# Reading a nanobody interface through single substitutions

The target is the activator of Hsp90 ATPase homolog 1-like protein from Chryseobacterium taklimakanense. The site spans strands, loops and helices, and mixes aromatic side chains with polar and acidic ones.

Target sequence: MPLLNFETEINATREKVWDTLWQEESFKAWAPTLNCSYYEGNFQQDSKIYFFGEDRNGMYSFVEKNIPEKEMKFQHLGWINDGEESPQDWENSWETYLLEESSNGTQLKIEVNALDEFADFFSSNYPNMIQKVKELAES

Starting nanobody (VHH): QWQLVESGGGLVQAGGSLRLSCTASGFTIRNYIMGWYRQTAGNEREWVAFISPNGNPNYADSVKGRFTISRDNAKNTVYLQMNSLKPEDTAVYYCAAQDIYTFKKSWGQGTPVTVSS

Structure prediction before any mutation:
């Protein structure tokens, strides 16, 4: 499993960046960069969160950490097929979104412990996603 | 040209067995969740079984223990072995492929299965 890193400095507060990432309206603006249209769930720590494409197909994760304005961490659990969970044995597949205060606003870091079959997906798509989040947070 | 083609449907008596096949052309199933759905007239399609790219199967409760899904990526084919068939298994069976990156689902044309009592 490759460990991947993506980061950018955003000229906005940690609160604004956090809201851009996880509030429903802004999530729907940036998530299509990853073929995701919406989520179901509330990001509560120790709960499941469901990420959908255009229909009820997608993937779901366990929210391992939710430290407001600081860290959101997901353990990836499996697929959703027509609304039905399809659990996978994805040992240690995770990603985390880290926010740190910087001199010019917020440093956003995304770390991904990627399944080999997804490494190219992350490398190809996450740079565009992180730039979209930056644009939305700075507007 | 992209397509999924099901085969192996037919008429069988209760307690009998059938094996359905679904072969993809125009794309490789390697990065797809493959599945079987079924539909009776006037009803929504219901899922029957899924199999992940890595070969991990999942089954609807109504078929668990009786049906087995498998995939052969080298033959670009997914199978559904249906044992201990019941009249309520009568339906048109559809193959489906779900892209693991886009989540988009594509369908075959269906193969009818009739289980007589």
């Amino acid at each position: 499993m490759p460990l991947l890193n993506f980061e950018t400095e955003i000229n906005a507060t940690r609160e604004k960046v956090w809201d851009t990432l996880w509030q429903e309206e802004s999530f729907k603006a940036w998530a299509p960069t990853l073929n995701c249209s919406y989520y179901e769930g509330n990001f509560q720590q120790d709960s499941k969160i469901y990420f959908f494409g255009e229909d009820r197909n997608g993937m779901y994760s366990f929210v391992e950490k939710n430290i407001p304005e600081k860290e959101m961490k997901f353990q990836h659990l499996g697929w959703i097929n027509d609304g039905e969970e399809s659990p996978q044995d994805w040992e240690n597949s995770w990603e985390t979104y880290l926010l740190e205060e910087s001199s010019n606003g917020t440093q956003l870091k995304i770390e991904v412990n990627a399944l080999d079959e997804f490494a190219d997906f992350f490398s190809s798509n996450y740079p565009n996603m992180i730039q979209k989040v930056k644009e939305l947070a700075e507007s | 040209q992209w397509q999924l083609v099901e085969s192996g449907g037919g008429l069988v008596q209760a307690g009998g067995s059938l094996r359905l096949s679904c072969t993809a052309s125009g794309f490789t199933i390697r990065n797809y969740i493959m599945g079987w759905y079924r539909q009776t007239a006037g009803n929504e399609r219901e899922w029957v079984a899924f199999i992940s790219p890595n070969g991990n199967p999942n089954y609807a409760d109504s078929v668990k223990g009786r049906f087995t899904i498998s995939r052969d990526n080298a033959k670009n084919t997914v199978y559904l072995q249906m044992n201990s068939l019941k009249p309520e298994d009568t339906a048109v069976y559809y193959c489906a492929a779900q892209d693991i990156y886009t989540f988009k689902k594509s369908w075959g044309q269906g193969t009818p299965v009739t289980v007589s009592s």

Every structure and binding effect described here is a computational prediction, with no measurement behind it. Numbering runs sequentially along each chain and follows no antibody scheme.

In the starting model, the binder's CDR3 lays I100, Y101 and F103 across the target's W79, F118 and F121, while CDR2 hydrogen bonds to target S86 and Q88. Each step makes one substitution in the parent, meaning the best binder design so far.

## 1. T to S at position 102

T102, in CDR3, only grazes target N35. In the modelled complex, the serine variant binds less favorably than the parent. It has no reliable pose, and so marginal a contact does not explain the loss. Threonine's branched side chain may help shape the loop.

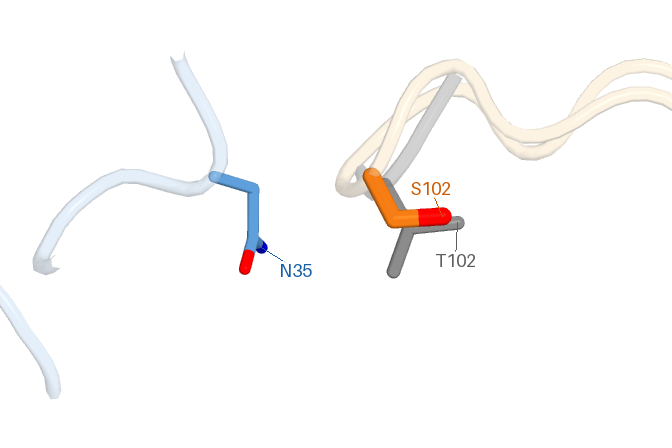
T to S at position 102 beside target N35, with the old side chain gray, the new one orange and the target blue. In every panel, a dashed line is a polar contact in that particular model; the text counts only contacts that most of the models share.

## 2. S to D at position 52

S52, in CDR2, hydrogen bonds to target Q88. Aspartate appears to make little difference to predicted binding, so the parent keeps serine. D52 retains the bond and packs against target W79 and Q88, but hydrogen bonds to target S86 and N81 disappear elsewhere. The gains and losses may cancel.

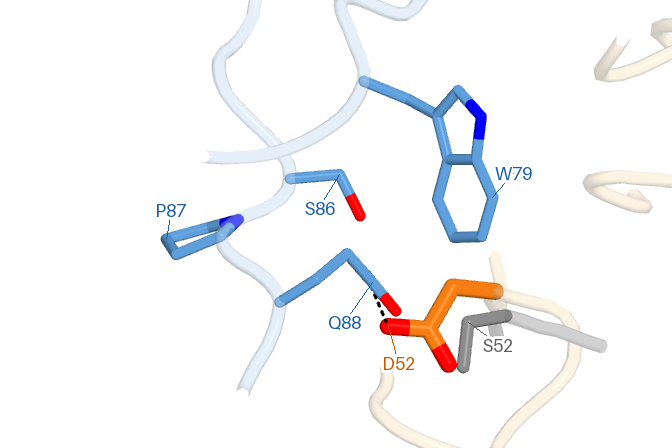
S to D at position 52, with target W79, S86, P87 and Q88.

## 3. Y to F at position 101

Y101, in CDR3, rests against target F118 and F121 and hydrogen bonds to the backbone of target E117, while its own backbone bonds to target N35. The phenylalanine variant is predicted to bind about as well as the parent, which stays. Only the E117 bond is lost, suggesting that the hydroxyl contributes little.

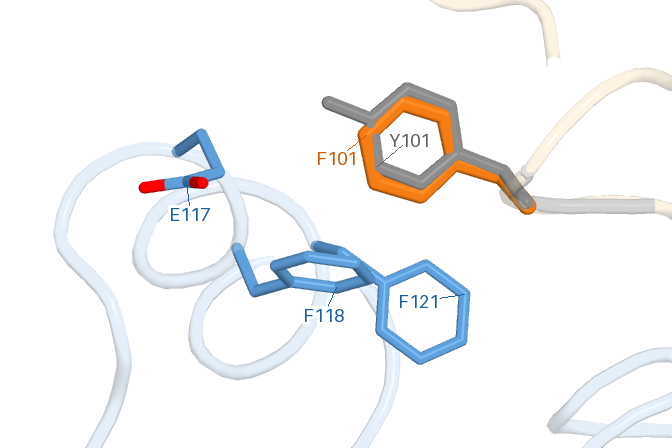
Y to F at position 101, with target E117, F118 and F121.

## 4. Y to S at position 101

Serine now replaces the tyrosine lying against target F118 and F121. Predicted binding is severely impaired, and the variant cannot be placed with confidence. Serine offers a hydroxyl but no ring, so the aromatic packing is probably what matters.

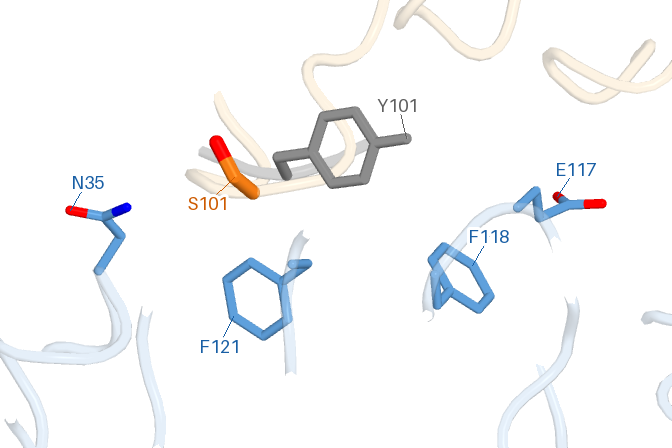
Y to S at position 101, with target N35, E117, F118 and F121.

## 5. Y to M at position 101

The same tyrosine, next to the target's two phenylalanines, becomes methionine. The swap is expected to leave the nanobody a weaker binder. No dependable pose emerges, but the penalty is smaller than with serine, as though a flexible hydrophobic chain partly stands in for the ring.

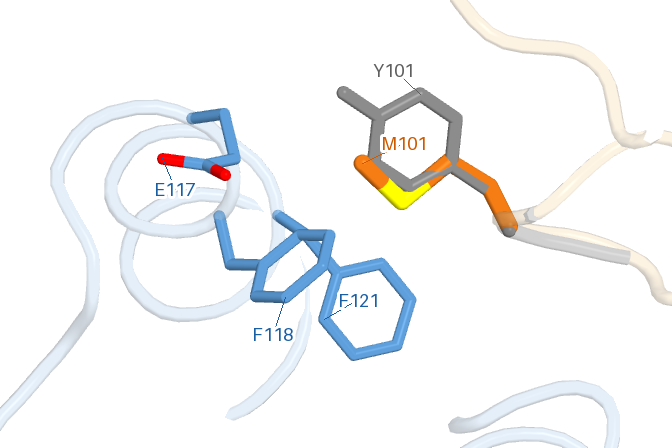
Y to M at position 101, with target E117, F118 and F121.

## 6. F to N at position 103

F103, in CDR3, covers target N57, G58, M59 and W79. The asparagine variant is computed to bind far less favorably than the parent. Its placement is uncertain, though a small polar amide seems unlikely to replace a broad nonpolar face.

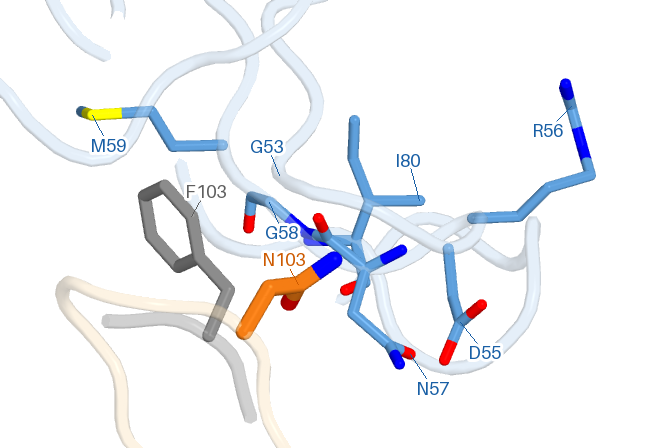
F to N at position 103, overlaid on the parent's pose, near target N57, G58 and M59.

## 7. Q to Y at position 98

Q98, in CDR3, lies against target N57 and hydrogen bonds to target N81 and the backbone of target I80. Tyrosine appears highly detrimental to predicted binding. There is no trustworthy pose to inspect, but the rigid ring may fit poorly where a slender amide makes polar contacts.

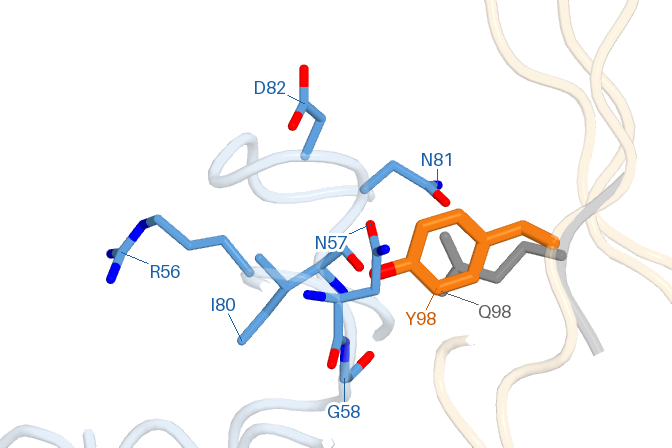
Q to Y at position 98, overlaid on the parent's pose, near target N57, I80, N81 and D82.

## 8. N to R at position 54

N54, in CDR2, scarcely reaches target E117. Versus the parent, the arginine variant is predicted to be the stronger binder, and it becomes the new parent. R54 forms a salt bridge with E117, and binder K105 gains another with target D82. Arginine plausibly supplies both the reach and the positive charge that asparagine lacks.

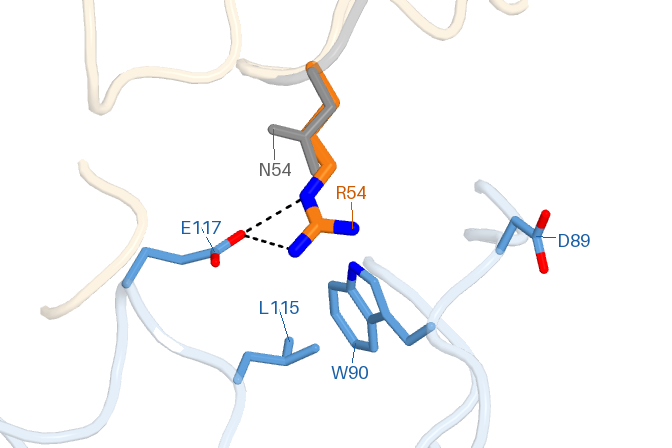
N to R at position 54, with target D89, W90, L115 and E117.

## 9. Q to P at position 98

In this parent, Q98 touches target N57 and hydrogen bonds to target N81. With proline, modelled binding is greatly impaired, and the pose is unresolved. Proline cannot reproduce the amide's hydrogen bonding, and its constrained backbone may distort the base of CDR3.

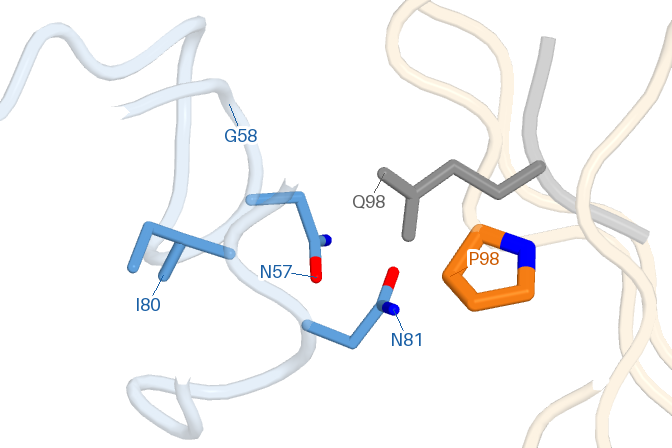
Q to P at position 98, overlaid on the parent's pose, near target N57, G58, I80 and N81.

## 10. Y to H at position 101

Histidine takes tyrosine's place against target F118 and F121. This is expected to make the nanobody a much weaker binder. The new contacts cannot be read reliably, but aromaticity alone seems insufficient: the smaller, more polar imidazole probably suits this hydrophobic patch poorly.

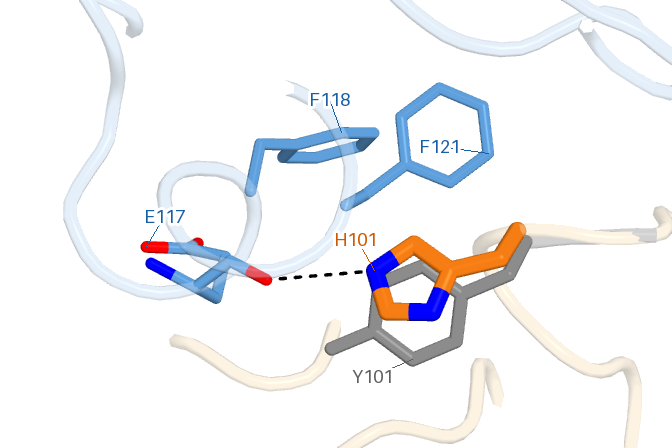
Y to H at position 101, with target E117, F118 and F121.

## 11. R to Y at position 54

The parent's R54 is salt-bridged to target E117. In the modelled complex, the tyrosine variant binds far less favorably. Y54 contacts target W79, W90 and E117 and even hydrogen bonds to E117, yet the charge pair is gone, along with hydrogen bonds from binder Y37 and N58 to target D82 and S86. Accommodating the ring may shift the binder at the expense of distant contacts.

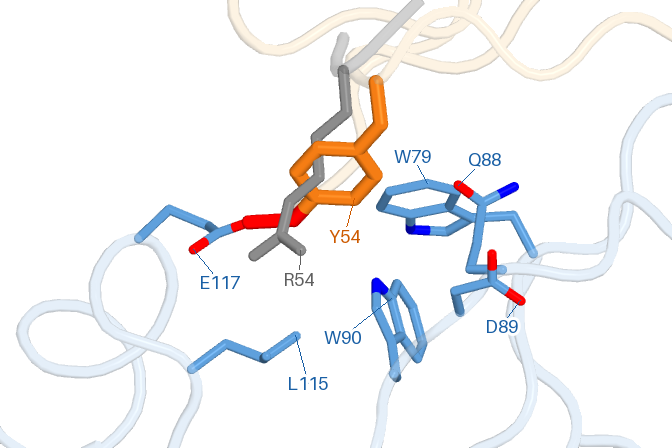
R to Y at position 54, with target W79, W90 and E117.

## 12. F to L at position 103

Leucine replaces the ring that spans target N57, G58, M59 and W79. The substitution appears very damaging to computed binding. Of those four partners, L103 keeps only G58. Taken with the asparagine result, this suggests that the position needs a large, flat surface as well as hydrophobicity.

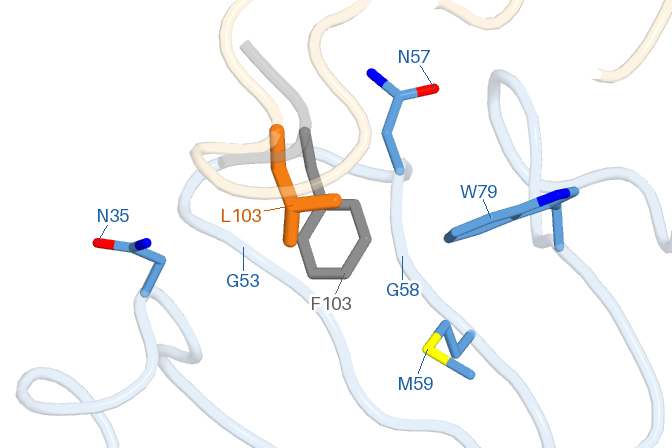
F to L at position 103, with target N57, G58, M59 and W79.

## 13. N to Q at position 56

N56, in CDR2, makes only glancing contact with target Q88. For predicted binding, glutamine is beneficial, and it is carried forward. Q56 lies along Q88 and hydrogen bonds to the backbone of target P87 and D89. One extra methylene apparently brings the same amide within reach of the target's main chain.

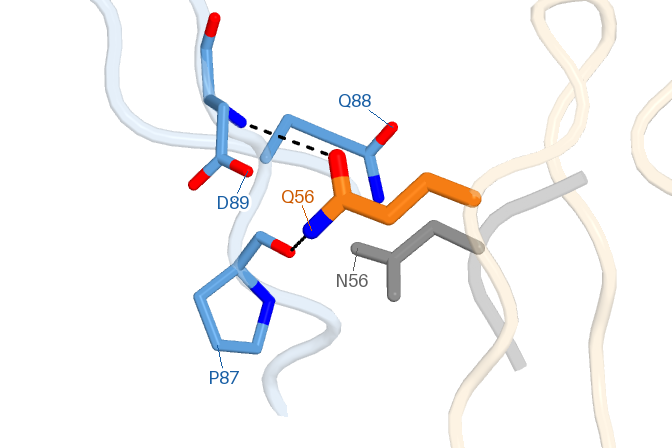
N to Q at position 56, with target P87, Q88 and D89.

## 14. R to G at position 54

Glycine removes the side chain that pairs with target E117. Against the parent, this variant is predicted to be the weaker binder. G54 makes no persistent contact, and although binder Q56 picks up packing with target D89, that seemingly cannot repay the lost salt bridge.

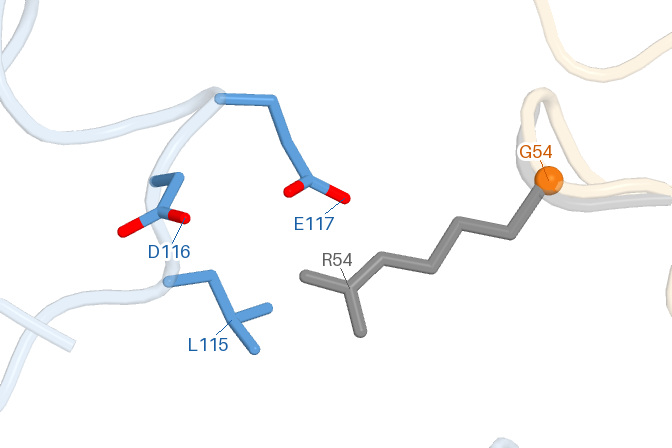
R to G at position 54, with target L115, D116 and E117.

## 15. S to L at position 52

Leucine replaces the serine that hydrogen bonds to target Q88. Computed binding is sharply impaired. L52 reaches target W79 but loses that bond, while binder Q56 loses its packing against target Q88 and its bond to the target D89 backbone. Since aspartate is tolerated here, the likely problem is bulk without hydrogen-bonding ability.

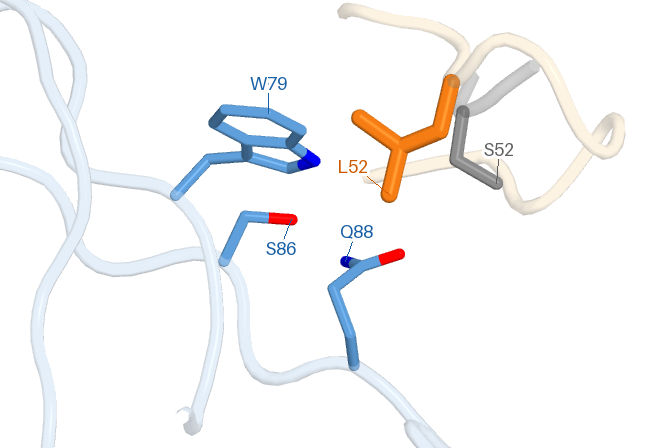
S to L at position 52, with target W79, S86 and Q88.

## 16. I to V at position 33

I33, in CDR1, sits against target W79. Trimming it to valine is expected to leave a weaker binder. V33 still touches W79 and some packing appears elsewhere, but binder Y37 parts from target D82 and binder S52 loses its bond to target Q88. The shorter side chain may change how the nanobody seats.

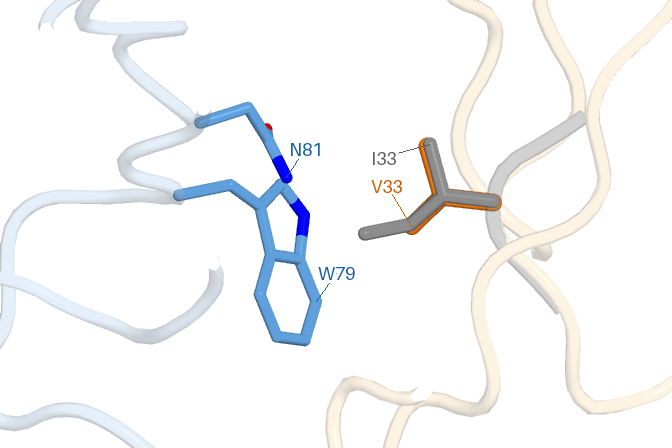
I to V at position 33, with target W79 and N81.

## 17. Q to Y at position 98

This substitution recurs in a parent carrying R54 and Q56, where Q98 contacts target N57, I80 and N81. The modelled variant binds less favorably than that parent. Y98 packs against target N57 and N81 and hydrogen bonds to target D82, but glutamine's bonds to I80 and N81 are lost, as are contacts made by binder Y37, N58 and T102. This supports the idea that the ring fits only by disturbing other interactions.

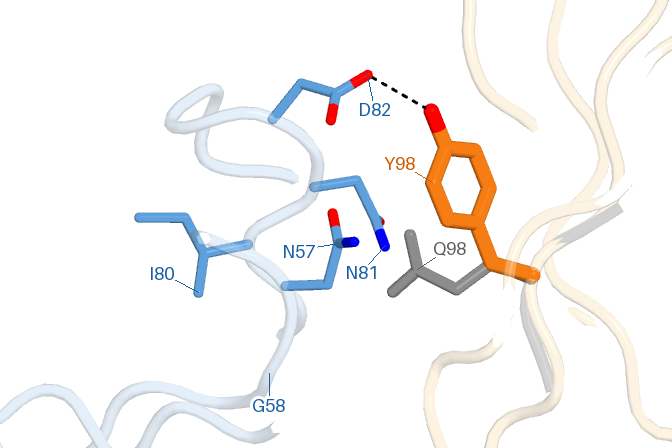
Q to Y at position 98, with target N57, G58, I80, N81 and D82.

## 18. N to K at position 58

The binder's N58, in CDR2, hydrogen bonds to target S86. Lysine appears beneficial to predicted binding and is kept. K58 forms a salt bridge with target E84, bonds to the backbone of target E85 and lies along target E85 and S86. Binder Q56 trades its bond to target P87 for packing with target D89, and binder T102 leaves target N35. Added reach and complementary charge probably outweigh those losses.

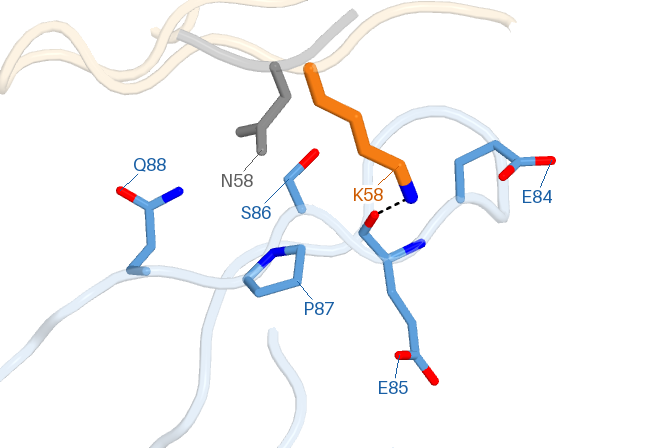
N to K at position 58, with target E84 through Q88.

## What this target wants from a binder

The best design overall carries N to R at position 54, N to Q at position 56 and N to K at position 58. It is predicted to bind far better than the start, with moderate confidence in the modelled interface.

Final sequence: QWQLVESGGGLVQAGGSLRLSCTASGFTIRNYIMGWYRQTAGNEREWVAFISPRGQPKYADSVKGRFTISRDNAKNTVYLQMNSLKPEDTAVYYCAAQDIYTFKKSWGQGTPVTVSS

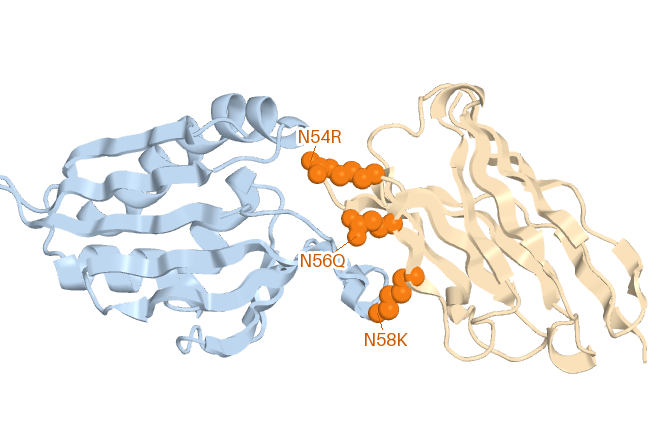
The whole final complex, with the target pale blue, the binder pale orange and the side chains that differ from the start as orange spheres.

The predictions favor a hydrophobic center, with binder I33 and I100 against target W79, a six-membered aromatic ring at binder position 101 against target F118 and F121, and phenylalanine at binder position 103. Tyrosine and phenylalanine serve about equally at 101. Nearby in the binder, they favor glutamine at 98, threonine at 102 and a small hydrogen-bonding residue at 52.

Around that center, the models prefer long polar side chains in CDR2: arginine at 54 for target E117, lysine at 58 for target E84, and glutamine at 56 for the backbone around target D89. They argue against shrinking the binder's hydrophobic residues at 33, 101 and 103 to valine, serine or leucine respectively, against methionine or histidine at 101 and asparagine at 103, and against proline at 98. They also disfavor leucine at 52 and tyrosine at 54 or 98, where extra packing comes at the cost of existing hydrogen bonds or a salt bridge.